Side-chain changes in a minibinder against Serratia RecX

The starting design was an 82-residue minibinder modelled against the regulatory protein RecX from Serratia, or possibly one domain of it.

Starting design: GLSPEEKAEEDRRIIASYANQAVSMARSLIRENGKAGIFEFFSIVANILQEAALEYNIDQDIVEEYQEKSFDAGLEVIERNQ

Target: MISYCYQHNWLDDRRFANSFIASRSRKGYGAQRIRSELMQKGVDKEIVQDALAECEIDWCEQAREIALRKFGDPLPVEWKEKAKVLRYLLYRGFFQEEIQSIYRDFAQ

This is the structural model for those sequences.
Amino acid sequence: MISYCYQHNWLDDRRFANSFIASRSRKGYGAQRIRSELMQKGVDKEIVQDALAECEIDWCEQAREIALRKFGDPLPVEWKEKAKVLRYLLYRGFFQEEIQSIYRDFAQ
Amino acid sequence: GLSPEEKAEEDRRIIASYANQAVSMARSLIRENGKAGIFEFFSIVANILQEAALEYNIDQDIVEEYQEKSFDAGLEVIERNQ
């Protein structure tokens, strides 16, 4: 009974994490933010790590999409405005590497 | 344990300490690299504050408040040096 209950709870937590990741990514949040939110909801650290590692979300493309939605197309070219894009994406919880892919496009 | 208000006050104290430490440590990136260092500055600050939030289970609204203050501090350093 206890072993079955723990196994069942882990499956429920993994399903919750998968659904949460999909929902939050559609709302424009990055993996860093989603990890923090899941752990604060009490989902085990290893379940969160596995769910994020196995999801098929292109975080670089997500960062680009949210930046275009917030700041328009084309994205800003002046350095102070580029810095606003960076701080916004960090606020949304994207990693530096994901944001730098957008920054390289700015430099061109 | 702590009441919600006492928890929030303690969390602010903790995250403020990490924010001051992160800004102090990362200011040299700006001084060495100028505005080219701002992206690394923001990234280091965000990483430090998010790791502290996980360690101490600090609410993301509080983390965001101090992250924004720290980013403003970095921009001020750049503007002052120009």

Every structure and binding effect described here was predicted by computer, and none was measured.

The binder lay against RecX with its second and third helices. From helix 2, F39, F42 and A46 covered a patch around target L86 and L90, while Q50, E51 and L54 met the target helix that carries Q32, R35, S36 and M39. From helix 3, F71 rested on target R87 and L90, E64 paired with target R33, and E68 and D72 formed salt bridges with target R87. Binder K35 and I78 both leaned on target W79. Each mutant was built on the best design so far and compared with it.

1. The predicted effect of F42N+E64G was to reduce binding relative to the starting design. Binder F42 had lain against target L86 and R87, and E64 had paired with target R33 while touching Y91. The mutant could not be placed reliably, so its contacts were unknown. Losing the aromatic ring, losing the charge or putting a flexible glycine into helix 3 could each have contributed. The starting design was retained.

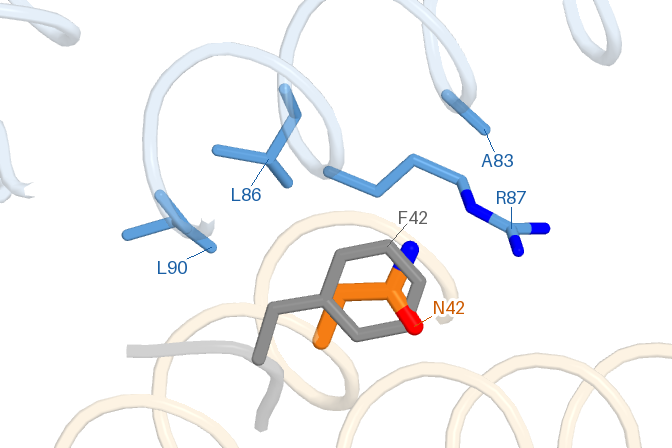
Binder F42N beside target A83, L86, R87 and L90, with the old side chain in gray, the new one in orange and target residues in blue. The close-ups each come from a single predicted structure, whose polar contacts are dashed; the description keeps to bonds found in a majority of the models.

2. A46K+L54H was expected to weaken binding. On binder helix 2, A46 had touched target L90, and L54 had rested on target S36 and M39. No dependable binding arrangement emerged for the mutant. A long, charged lysine may have been a poor neighbour for the target leucine, or histidine a poor partner for the methionine. Neither change was kept.

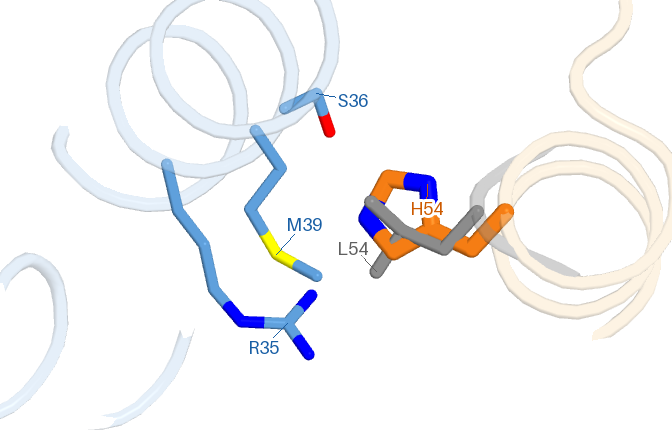
Binder L54H with target R35, S36 and M39.

3. With D72Q+Q82H made, recognition of the target was predicted to deteriorate. Binder D72 had formed a salt bridge with target R87, whereas the terminal Q82 only grazed target W79. The mutant's position was too uncertain to give new contacts. Removal of the charge at 72 seemed the likelier cause, though it was not tested alone, and the pair was dropped.

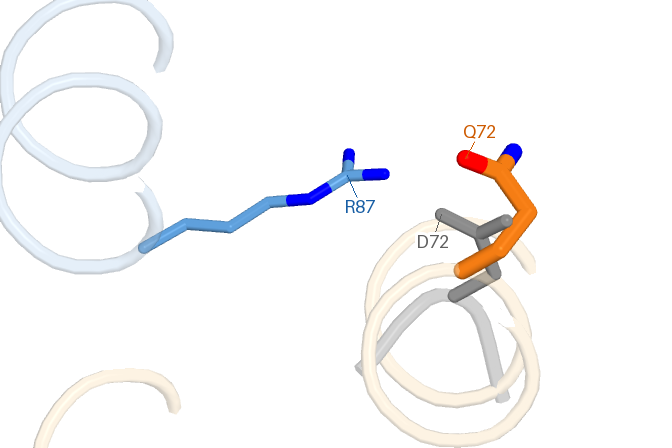
Binder D72Q with target R87.

4. S43A did essentially nothing to computed binding. The binder's serine, on helix 2, had sat against target Q96, and alanine did the same. The hydroxyl therefore appeared to add little at this spot. The starting design remained the best so far.

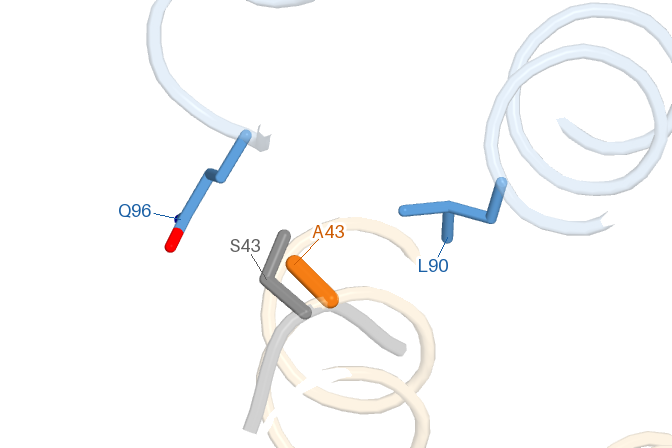
Binder S43A with target L90 and Q96.

5. The expectation for Q60L was stronger binding. The glutamine on binder helix 3 had only brushed target S36 and Q40, but leucine settled against target R33, S36, E37 and Q40. Even polar residues offer carbon atoms for a nonpolar side chain to cover, and this fuller packing probably outweighed the loss of the hydrogen bond from binder Q50 to target S36. The mutant became the best design so far.

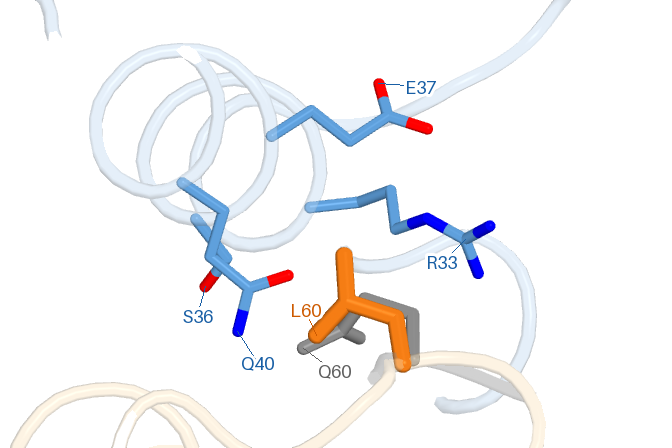
Binder Q60L with target R33, S36, E37 and Q40.

6. Once E68D+D72E was introduced, modelled recognition declined. Both helix 3 acids still formed salt bridges with target R87, one now shorter and the other longer. Binder E79 gained a salt bridge with target K80, while binder L60 lost touch with target R33. Keeping the charges was evidently not enough, perhaps because the altered reach nudged the helix. The changes were discarded.

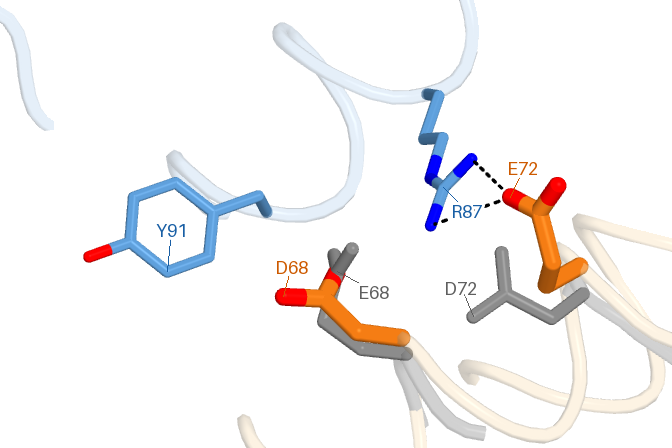
Binder E68D+D72E with target R87 and Y91.

7. Q50E+Q67I sharply reduced predicted binding. Binder Q50 had lain against target Q32, and Q67 had been at the fringe of target L90 and Y91. The mutant had no trustworthy placement, so contacts could not explain the size of the drop. A partly buried charge at 50 was one possible cost, and a β-branched residue in helix 3 another. Both glutamines stayed.

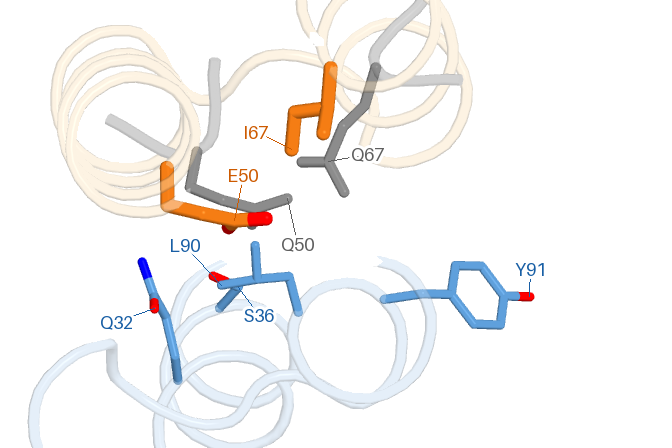
Binder Q50E+Q67I with target Q32, S36, L90 and Y91.

8. A36V+L60E was expected to weaken binding greatly. Binder A36 had touched target A107, but valine found no steady partner. Glutamate at 60 traded the leucine's broad packing for a salt bridge with target R33, and the whole binder shifted. Its Q50, L54 and V63 picked up target R33, E37 and Y91 respectively, while its F39, S43 and Q50 left target Q100, Q96 and Q32. The salt bridge seemed a poor substitute for the packing, although A36V may have shared the blame. The pair was rejected.

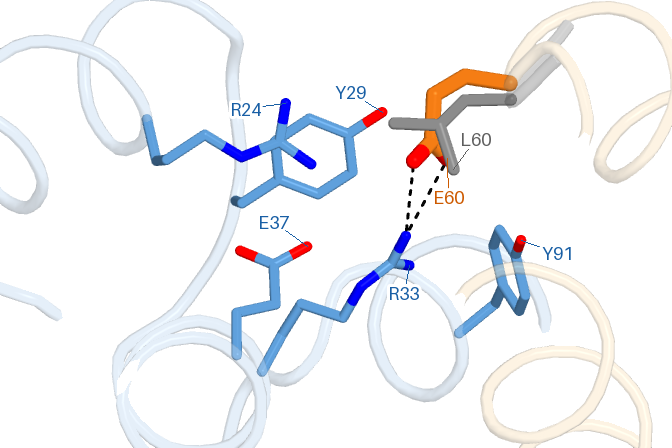
Binder L60E, with the old binder laid onto the new pose, among target R24, Y29, R33, E37 and Y91.

9. Under K35R+D72A, recognition was predicted to worsen. Arginine at binder position 35 leaned on target W79 just as lysine had. Alanine at 72 gave up the salt bridge with target R87 and made no lasting contact, and the bridge from binder E64 to target R33 also disappeared. The contacts pointed to D72A as the more probable cause. Neither change went forward.

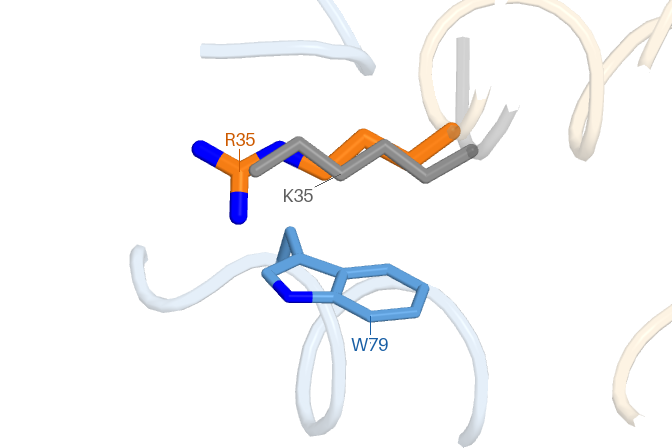
Binder K35R with target W79.

10. A46S+L54V improved computed binding over the best design so far. Serine at binder position 46 kept the alanine's contact with target L90. Binder L54 had reached target R35, S36 and M39, and the shorter valine kept S36 and M39. Nearby, binder Q50 regained its hydrogen bond to target S36 and the backbone of A53 bonded to target Q40, though binder F39 lost target F106. A smaller residue at 54 may have let helix 2 sit closer, but the credit could not be divided. Both changes were carried forward with Q60L.

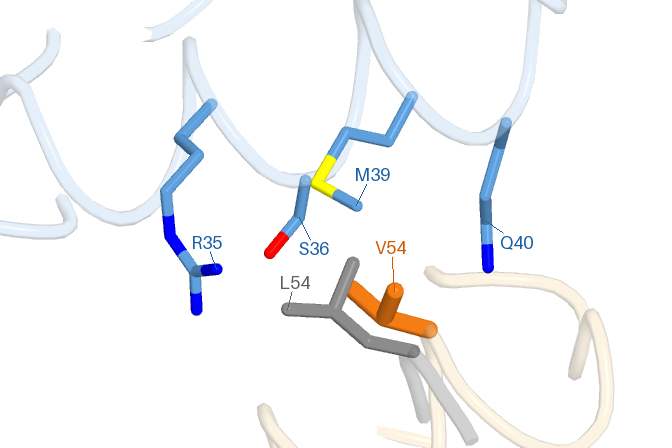
Binder L54V with target R35, S36, M39 and Q40.

11. The forecast for S43V+L60P was weaker binding. The binder's new valine still met target Q96, and proline touched the same target residues as leucine had. Binder D61 gained a salt bridge with target R33, and binder E68 reached target Y91. However, the hydrogen bonds from binder Q50 and A53 were lost, along with the contact between V54 and target S36. Proline may have distorted helix 3, or valine may have crowded helix 2. The pair was set aside.

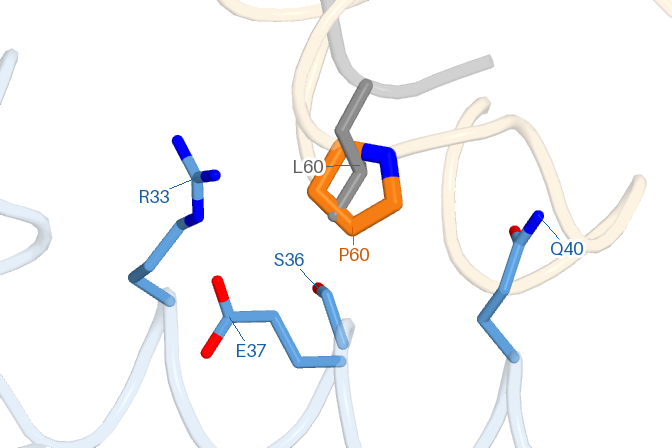
Binder L60P with target R33, S36, E37 and Q40.

12. With F39L made, predicted recognition continued about as before. The phenylalanine on binder helix 2 had lain among target L86, Q96, Q100 and Y103, and leucine kept these neighbours apart from exchanging Y103 for F106. An aliphatic side chain apparently served about as well as the ring. The change was not adopted at this step.

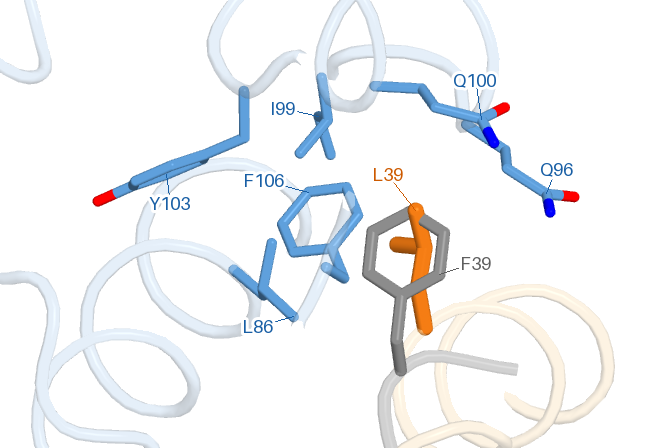
Binder F39L with target L86, Q96, I99, Q100, Y103 and F106.

13. E68D alone had essentially no effect on modelled binding. The shorter acid retained both the salt bridge and the backbone hydrogen bond to target R87, and binder F39 regained target F106. This suggested that D72E, or the combination, had been the liability in mutant 6, although the background had since changed. E68 was left in place.

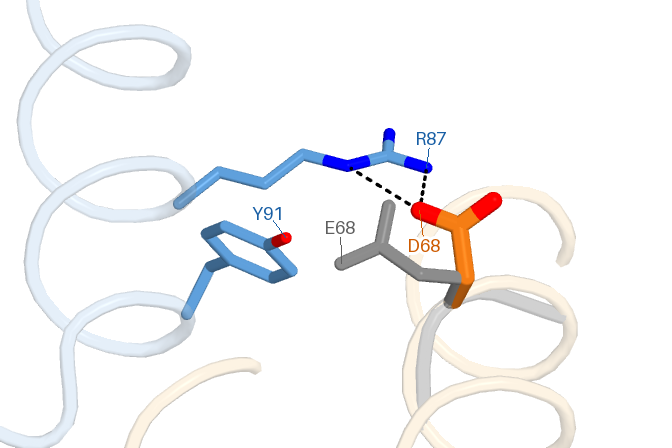
Binder E68D with target R87 and Y91.

14. N47T was expected to leave binding about the same. The asparagine on binder helix 2 had made a hydrogen bond to target Q32, whereas threonine had no consistent target contact. That bond seemed to be worth little, possibly because water could satisfy the same groups. The best design so far kept N47.

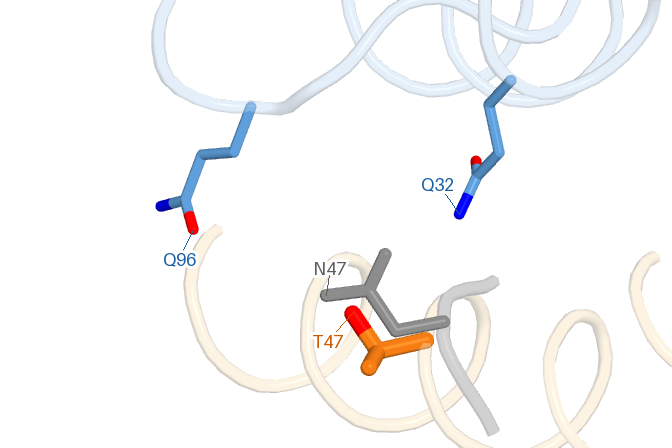
Binder N47T with target Q32 and Q96.

15. When L60H+Q67F was made, computed recognition deteriorated. Histidine at binder position 60 stayed against target R33 but replaced the rest of the leucine's packing with hydrogen bonds to target S36 and Q40. Phenylalanine at 67 covered target L90 and Y91, which glutamine had scarcely reached. Binder F39 picked up target F106 and binder E64 bonded to target Y91, but binder F42 and the E68 backbone let go of target R87, and binder Q50 lost its bond to target S36. The new contacts apparently did not repay those displaced, and both changes were dropped.

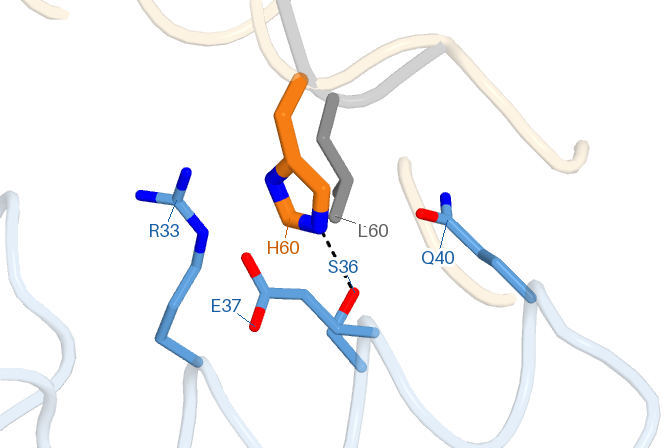
Binder L60H with target R33, S36, E37 and Q40.

16. The predicted effect of F39H+I78S was a large loss of binding. Histidine at binder position 39 kept target L86 and Y103 and added A83, but no longer reached Q96 or Q100. Serine at 78, on helix 3, only skimmed target W79, against which isoleucine had been seated. The hydrogen bond from binder Q50 to target S36 also went. Both changes made a hydrophobic contact residue more polar, which probably explained the loss, though their shares were unknown. Neither was retained.

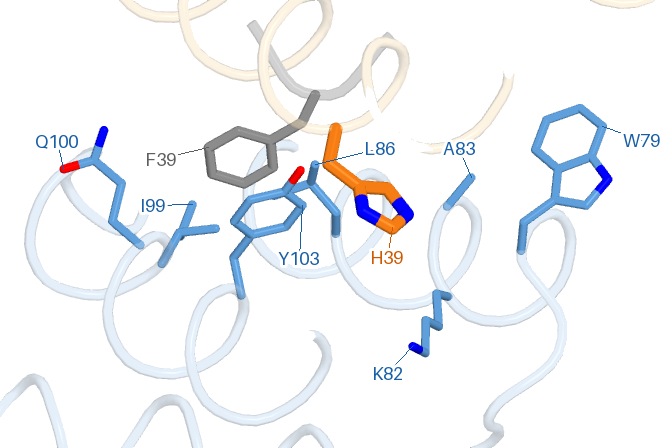
Binder F39H with target W79, K82, A83, L86, I99, Q100 and Y103.

17. F39L+Q50F was expected to strengthen binding. Leucine at binder position 39 kept target L86, Q96 and Q100 and exchanged Y103 for I99. Phenylalanine at 50 gave up the hydrogen bond to target S36 and spread from target Q32 onto R33 and G93. On helix 3, Q67 bonded to the backbone of target L90, and both Q67 and F71 met target Y91. Meanwhile, binder E64 lost its salt bridge to target R33, and binder E68 lost its salt bridge and backbone bond to target R87. Since F39L alone had been neutral on the same background, the gain most likely came from the ring at 50, alone or helped by the leucine. Both changes were kept.

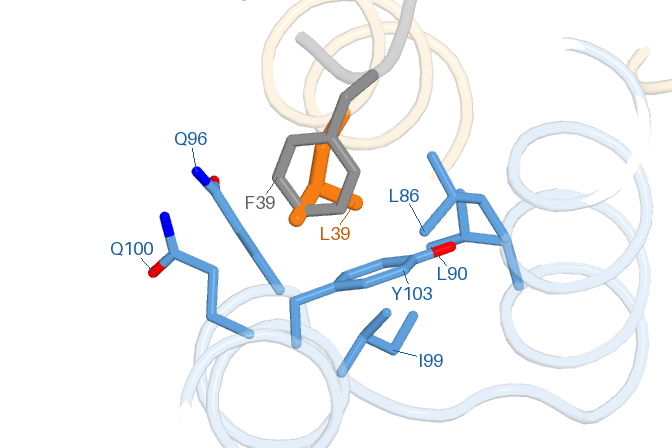
Binder F39L with target L86, L90, Q96, I99, Q100 and Y103.

Mutant 17 was the best design overall, carrying F39L+A46S+Q50F+L54V+Q60L. Its predicted binding was far better than that of the starting design, and its interface was modelled with confidence.

Final design: GLSPEEKAEEDRRIIASYANQAVSMARSLIRENGKAGILEFFSIVSNILFEAAVEYNIDLDIVEEYQEKSFDAGLEVIERNQ

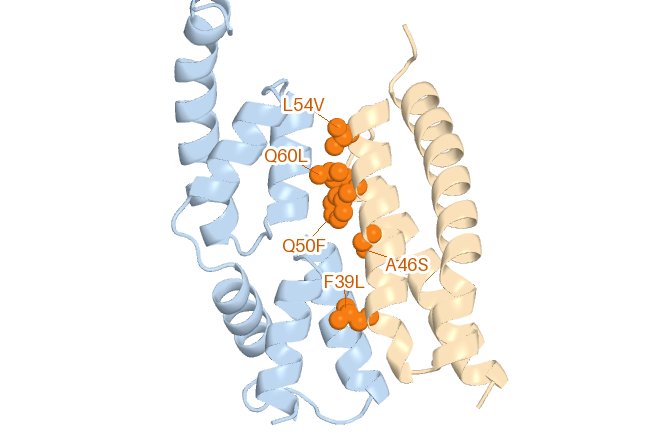
The whole final complex, with the target in pale blue, the binder in pale orange and the side chains that differ from the start as orange spheres.

Against this face of RecX, the predictions favored broad nonpolar packing, even over polar target residues. The clearest cases were leucine at binder position 60, against target R33, S36 and E37, and phenylalanine at 50, over target Q32, R33 and G93. Hydrophobic side chains also carried the rest of the interface: leucine or phenylalanine at 39 by target L86, binder F42 and F71 around target R87 and L90, and binder I78 on target W79. Compact residues suited binder positions 46 and 54, where serine and valine did well together. Among the polar contacts, the salt bridge from binder D72 to target R87 looked most worth keeping, since every mutant that altered D72 fared worse, though always alongside a second change. Binder positions 43, 47 and 68 tolerated modest substitutions.

The predictions disfavored mutants with glutamate, histidine or proline at 60, glutamate at 50, polar residues at 39, 42 or 78, or lysine and histidine at 46 and 54. The same held for those with glycine at 64 or a bulky hydrophobic residue in place of binder Q67. All of these warnings came from paired changes and so remained inferences. An added hydrogen bond or salt bridge was no guarantee of better predicted binding, particularly when existing packing was lost along with it.